Student: What surface of the target does this binder cover? The target is AmpD, the 1,6-anhydro-N-acetylmuramyl-L-alanine amidase from Enterobacter, and the binder is a 65-residue minibinder.

Target: MLLEDGWLVDARRVPSPHHDGRPEDEKPTLLVVHNISLQPGEFGGPWIDALFTGTIDPDAHPFFAEIAHLRVSAHCLIRRDGEVVQYVPFDKRAWHAGVSMYQGRERCNDFSIGIELEGTDTTPYTDAQYQRLVDVTQTLIGLYPEIAENMTGHCDIAPARKTDPGPAFDWPRFRAMLTASSDKEIT

Starting binder: RSPDDRLRRNMGVVISVADQSDDDEETLKVVRRVRRLRRGGFELSKKQRPWLRFFEKRFARELAQ

Backbone model:
């Protein structure tokens, strides 16, 4: 995919105020895969965009008042049909990792990219979602080569309390597709 | 579905979103809310208990006040 100023040209751009600068203008070295469904277990609708832009209506549903104060975001969302939505440019810090640690380093937001897959821990992700995650990840590796060796789930940086992307995410499939895609680009 | 099941499912989303935040004030607000519900008889799920244990330990001083 093409990039312009840290934005995917072919993604739906939904700029979020929930971002800031990375410390020392550090480049990202880690990919963190998440899942999300809002409402819970449901797909589609405007609520993930609203959450990640801080525009969720606290009166739209009974529990939205409980989350409206939370300042969170991701760089990208990949919806069930493979639509890629981008909220934060990749050189900026999104607010997705929470209290986290990767290989002894805390504050994973500082050095990571967060991609949300619309889904649950136990619902199979779609073929379109796998293909688009591979496409985005190849683009990121081209810009930030260290990501090729540093890809993990939210559950791995927040163990014992986070579970996403869950057992439904097929890491071997994703890695095999990623390798096959890379070989095709080297001709 | 029972009212407790719906509340448990909704609180699961609240907890999941809160766990994307590294702002202690935002998280503590949710922790206090969950603790109030538990004192009122609300039972946490098996997935929610480890989250609460982690943040009760992290906020032990604040929660003692």
């Amino acid at each position: 995919m093409l990039l312009e100023d840290g934005w995917l040209v072919d993604a739906r751009r939904v700029p979020s105020p929930h971002h800031d600068g990375r410390p020392e203008d550090e480049k990202p070295t880690l990919l963190v895969v998440h899942n999300i469904s809002l409402q819970p277990g449901e797909f589609g609708g405007p609520w993930i965009d609203a959450l990640f832009t801080g525009t969720i209506d606290p009166d739209a549903h009974p529990f939205f008042a409980e989350i409206a104060h939370l300042r969170v975001s991701a760089h990208c969302l990949i919806r069930r049909d493979g639509e890629v939505v981008q909220y934060v440019p990749f050189d900026k810090r999104a607010w997705h990792a929470g209290v986290s640690m990767y290989q002894g380093r805390e504050r994973c937001n500082d050095f990571s990219i967060g991609i949300e897959l619309e889904g649950t821990d136990t619902t199979p992700y779609t073929d379109a979602q796998y293909q688009r995650l591979v496409d985005v990840t190849q683009t990121l590796i081209g810009l930030y080569p260290e990501i090729a060796e540093n890809m993990t789930g939210h559950c791995d940086i927040a163990p014992a309390r986070k579970t996403d992307p869950g057992p439904a995410f097929d890491w071997p499939r994703f890695r095999a597709m990623l390798t096959a895609s890379s070989d095709k680009e080297i001709t | 579905r029972s009212p407790d099941d719906r509340l448990r499912r909704n609180m699961g989303v609240v907890i999941s979103v809160a766990d994307q935040s590294d702002d202690d004030e935002e998280t503590l607000k949710v922790v206090r809310r969950v603790r109030r519900l538990r004192r009122g008889g609300f039972e946490l799920s098996k997935k929610q208990r480890p989250w609460l244990r982690f943040f009760e330990k992290r906020f032990a001083r604040e929660l003692a006040q």

Tutor: It covers mostly loops, with some helix. The target offers a hydrophobic patch at P40, L51, F63, I67 and L70, with acidic E66 alongside, a loop carrying G98 and V99, and the basic pair R161 and K162. All structures and binding outcomes here are computed, not measured.

Student: What do V30H and R33Y do in the binder's second helix?

Tutor: Predicted affinity falls sharply. Binder V30 has no steady contact, while R33 forms a salt bridge with target E66, which tyrosine cannot replace. That may contribute, but the variant has no reliable pose to inspect.

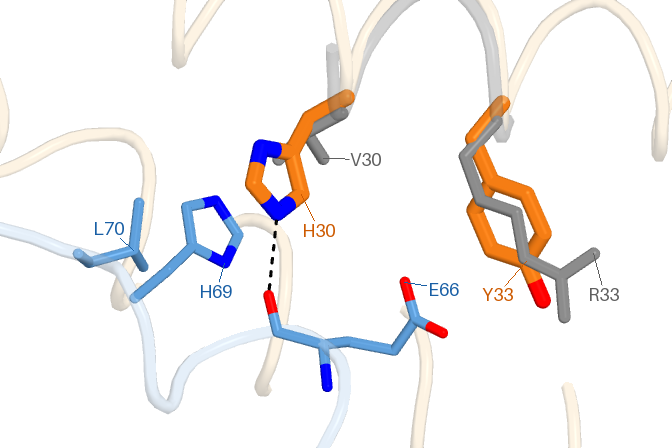
V30H and R33Y near target E66, H69 and L70, with old side chains gray, new ones orange and target residues blue. Here and below, any dashes link polar atoms that lie close in one sampled model; the text follows the consensus of the predictions, so the two can differ.

Student: How about V17P, S21L and F54W?

Tutor: This variant is predicted to bind more weakly, in a different pose. Binder V17 nestles against target L51, I67 and L70, whereas proline meets F63 and I67 and probably distorts the first helix. L21 reaches target R71 and W95, and W54 leaves V99 and R161 for M101, G104 and E106.

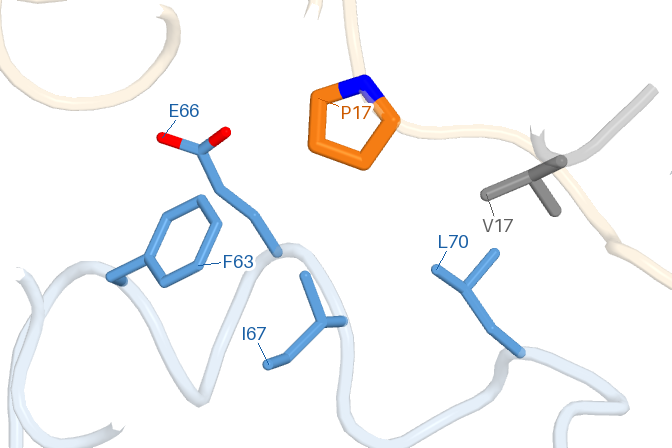
V17P near target F63, E66, I67 and L70, with the old binder laid onto the new pose.

Student: And D22N, R33Q and R58M?

Tutor: The calculation strongly disfavors them and finds no dependable pose. The original residues contact target G98, E66 and V99, respectively. Both variants that remove R33 lose a clear pose, suggesting its salt bridge matters, though neither changes it alone.

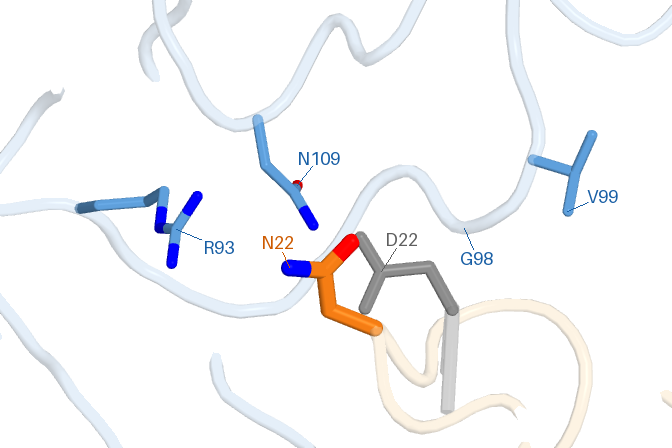
D22N near target R93, G98, V99 and N109.

Student: What happens with D19S in the first helix and P50N in the third?

Tutor: Predicted affinity rises, making this the best design so far. Serine gives up the salt bridge to target R161 but stays against K162. N50 touches target A160 as proline does, and binder K47 gains T163. The contacts don't readily explain the gain; perhaps the smaller serine fits better, or removing proline relaxes the third helix.

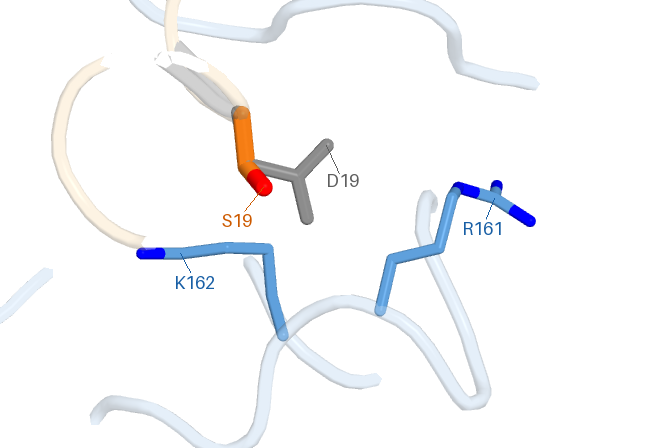
D19S beside target R161 and K162.

Student: Keeping those, what if we add R9E, T27I and K29I?

Tutor: The modelled interaction gets stronger, so this becomes the best design so far. None of the old residues has a steady contact. Now E9 rests on target P40, I29 on H69, and I27 grazes V99. Binder V14 and A18 also gain hydrophobic contacts, although R6 loses target E66. Broader packing plausibly helps, but no single mutation can take the credit.

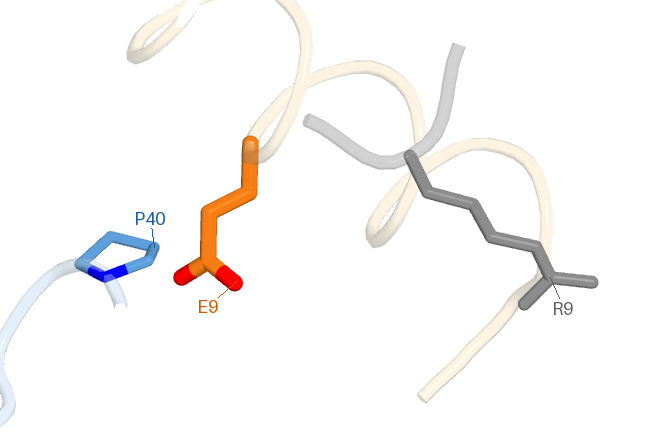
R9E beside target P40, with the old binder laid onto the new pose.

Student: From that design, how do E9D, M11G and F55I fare?

Tutor: They are predicted to bind far more weakly. The shorter D9 misses target P40, G11 loses a faint touch on E66, and I55 reaches neither V99 nor R161, both of which phenylalanine covers. Glycine may also destabilize the helix.

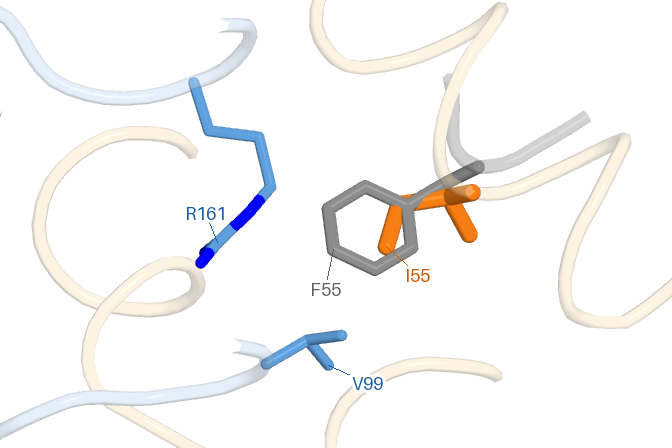
F55I near target V99 and R161.

Student: What about D23L in the binder's loop, with F54L?

Tutor: Predicted affinity drops steeply. Position 23 makes no steady contact either way, while L54 keeps target R161 but loses V99. An aromatic ring can lie across both valine and the flat end of arginine, so its loss is the likelier cause, though the loop mutation could contribute.

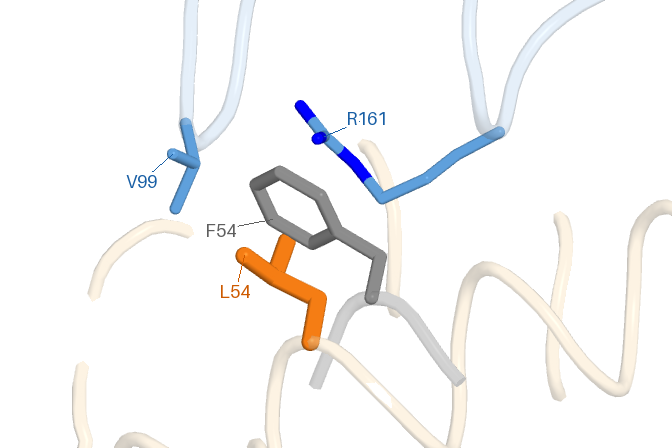
F54L near target V99 and R161.

Student: And S16Y with E26W?

Tutor: The modelled interaction gets much weaker. Y16 trades serine's side-chain hydrogen bond to target K162 for bonds to N35 and extra packing. Binder E26 lies along target H69, L70 and R71, hydrogen-bonding to R71's backbone; tryptophan loses R71. Binder V14 also leaves F63 and I67, so the added bulk may unseat the first helix.

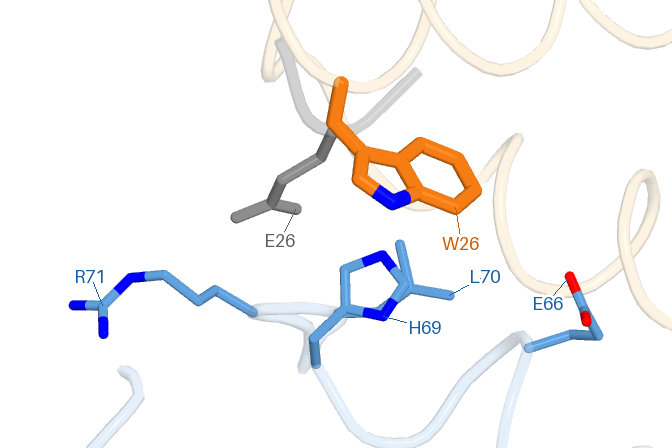
E26W near target E66, H69, L70 and R71.

Student: Where do S19I and K47R take us?

Tutor: Predicted affinity falls. I19 touches target R161 as well as K162, and R47 moves from T163 to R161. Meanwhile binder S16 loses its backbone hydrogen bond to K162, hinting that the branched isoleucine crowds this loop.

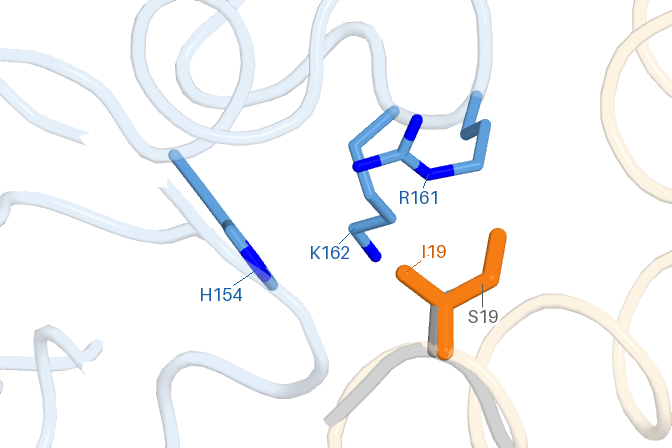
S19I near target H154, R161 and K162.

Student: What do S19Y, K47N and F55A do?

Tutor: They are heavily disfavored by the calculation. Y19 still lies against target K162, but N47 loses T163 and A55 loses V99 and R161. Binder F54 also slips off V99, so the two phenylalanines may support each other.

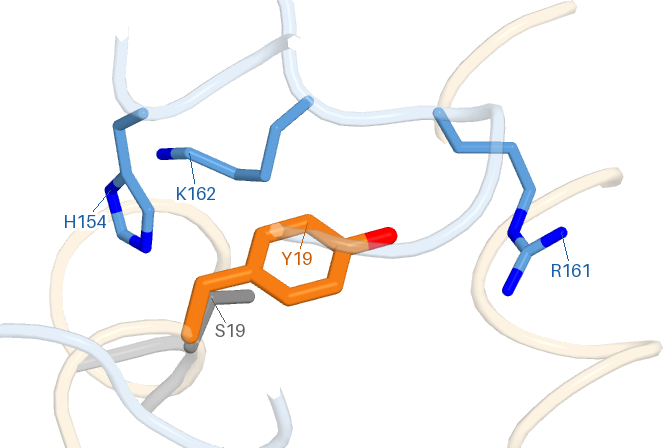
S19Y near target H154, R161 and K162.

Student: And N10H with S19G?

Tutor: Predicted affinity is essentially unchanged, and the best design so far stays. H10 sits on target F63 as asparagine does. G19 only brushes K162 and its surroundings, while binder K47 gains a salt bridge to target D121. Position 19 seems to need little side chain, unless other changes compensate.

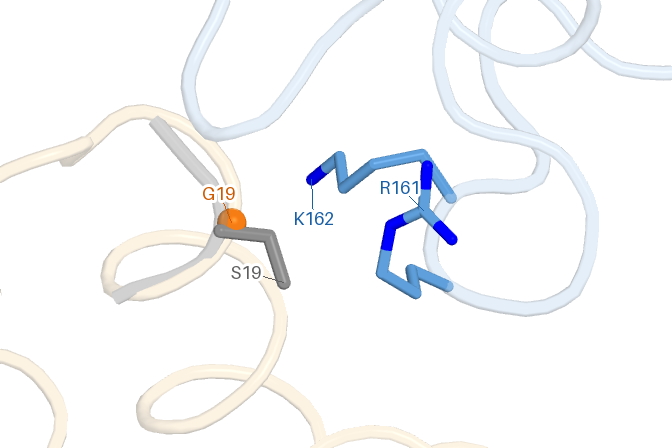
S19G near target R161 and K162.

Student: How do M11D, E26Q and F54M turn out?

Tutor: The variant is predicted to bind much more weakly. D11 loses a glancing contact with target E66, but Q26 and M54 keep their predecessors' partners, so the mutated sites explain little. Elsewhere, binder V17 loses target I67 and F55 loses R161, which could indicate looser packing.

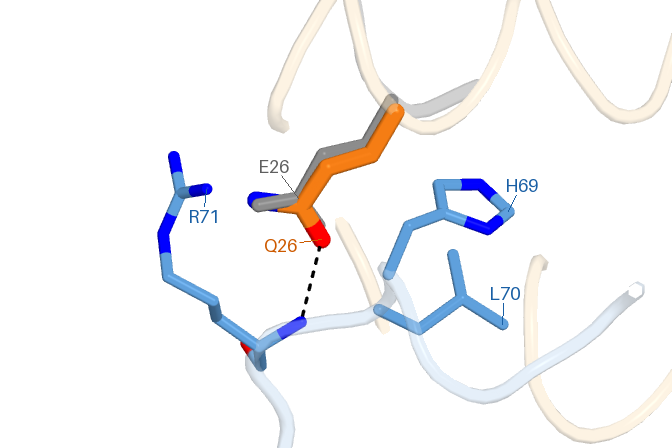
E26Q beside target H69, L70 and R71.

Student: What about E9L, S19E and K47R?

Tutor: The calculation disfavors them. L9 keeps target P40, E19 adds a salt bridge to R161, and R47 hydrogen-bonds to the backbone of A160. However, binder F55 loses R161. The new partners may draw that arginine from the ring; an added salt bridge evidently doesn't guarantee a predicted gain.

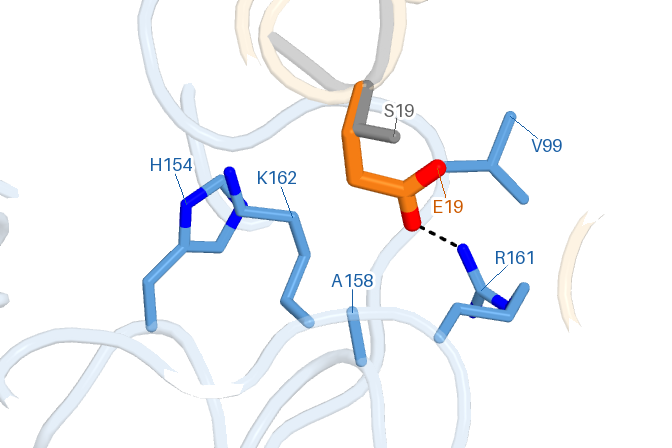
S19E near target V99, H154, A158, R161 and K162.

Student: And V13I, S19N and I29K?

Tutor: The modelled interaction weakens. Binder V13 spans target P40 and F63, but isoleucine keeps only P40, which binder E9 loses. N19 adds a hydrogen bond to R161's backbone, and K29 still touches H69. Poorer hydrophobic packing may outweigh the new bond.

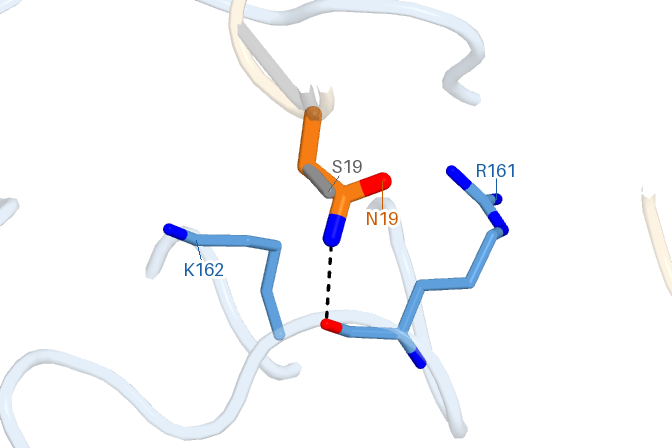
S19N beside target R161 and K162.

Student: What comes of S21T, V30H and W51E?

Tutor: Predicted affinity falls a long way, and the pose shifts. T21 moves onto target R71, H30 stays on L70, and E51 replaces tryptophan against R161, adding a salt bridge. Binder S16 loses its backbone bond to K162, and V17 loses I67. Charge may be a poor substitute for the broad ring, though the shift clouds the cause.

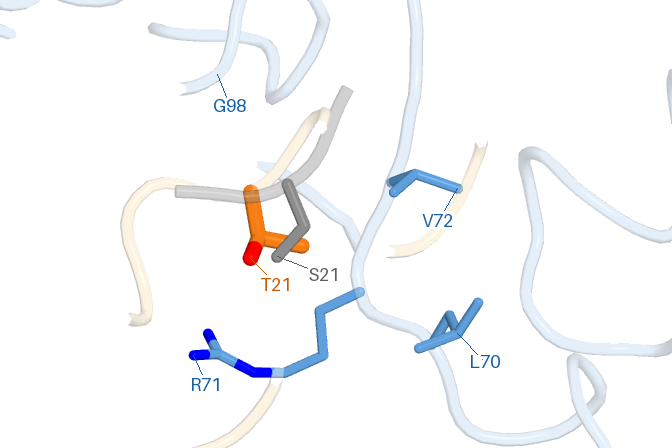
S21T near target L70, R71, V72 and G98.

Student: How about E26Y and F55R?

Tutor: These are strongly disfavored by the calculation. Y26 hydrogen-bonds to the backbone of target E66 but loses R71, as tryptophan does. R55 gives up the ring's packing and puts positive charge beside target R161, where repulsion is likely.

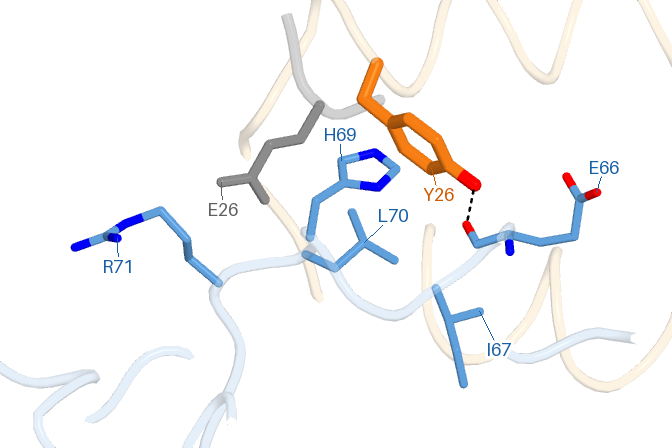
E26Y near target E66, I67, H69, L70 and R71.

Student: And A18I, S21M and F54Y?

Tutor: This variant is predicted to bind more weakly. I18 stays on target L70, M21 packs against L70 and V72 where serine makes only light contacts, and Y54 adds A160 to V99 and R161. Yet binder V14 loses F63 and I67, so extra bulk near L70 may lever the first helix away.

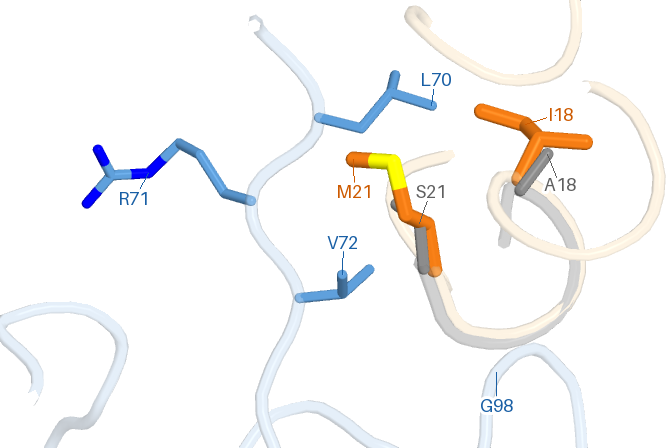
S21M and A18I near target L70, R71, V72 and G98.

Student: Which design is best overall?

Tutor: The one carrying R9E, D19S, T27I, K29I and P50N. It has a confidently modelled interface and is predicted to bind more tightly than the start.

Final binder: RSPDDRLRENMGVVISVASQSDDDEEILIVVRRVRRLRRGGFELSKKQRNWLRFFEKRFARELAQ

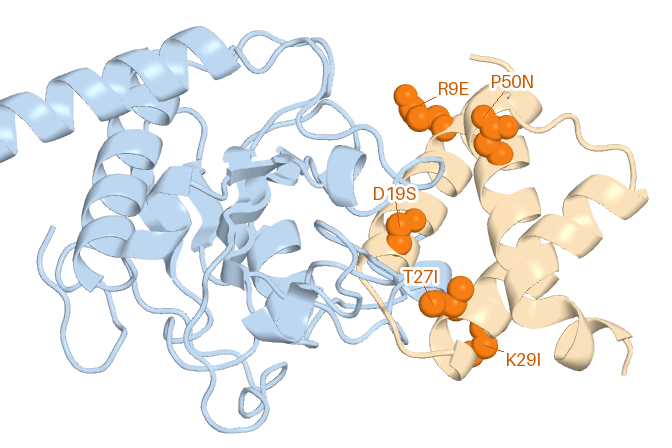
The final complex, with the target pale blue, the binder pale orange and side chains that differ from the start as orange spheres.

Student: So what does this target want from a binder?

Tutor: The predictions favor compact hydrophobic residues at binder positions 13, 14, 17 and 18, covering target P40, L51, F63, I67 and L70. They favor phenylalanines at 54 and 55 over V99 and R161, with W51 also against R161.

The favored design keeps several polar anchors: binder S16 to target K162, Q20 to G98 and E116, E26 along H69 to R71, and R33 to E66. Q20 is never varied, so its role rests on the structure alone. Position 19 does best with a small residue, such as serine or glycine.

The predictions argue against proline at 17, bulk at 19 or 21, aromatics at 26, removing R33 or the third helix's rings, and arginine at 55 beside target R161. Since every variant combines mutations, each of these preferences is an inference.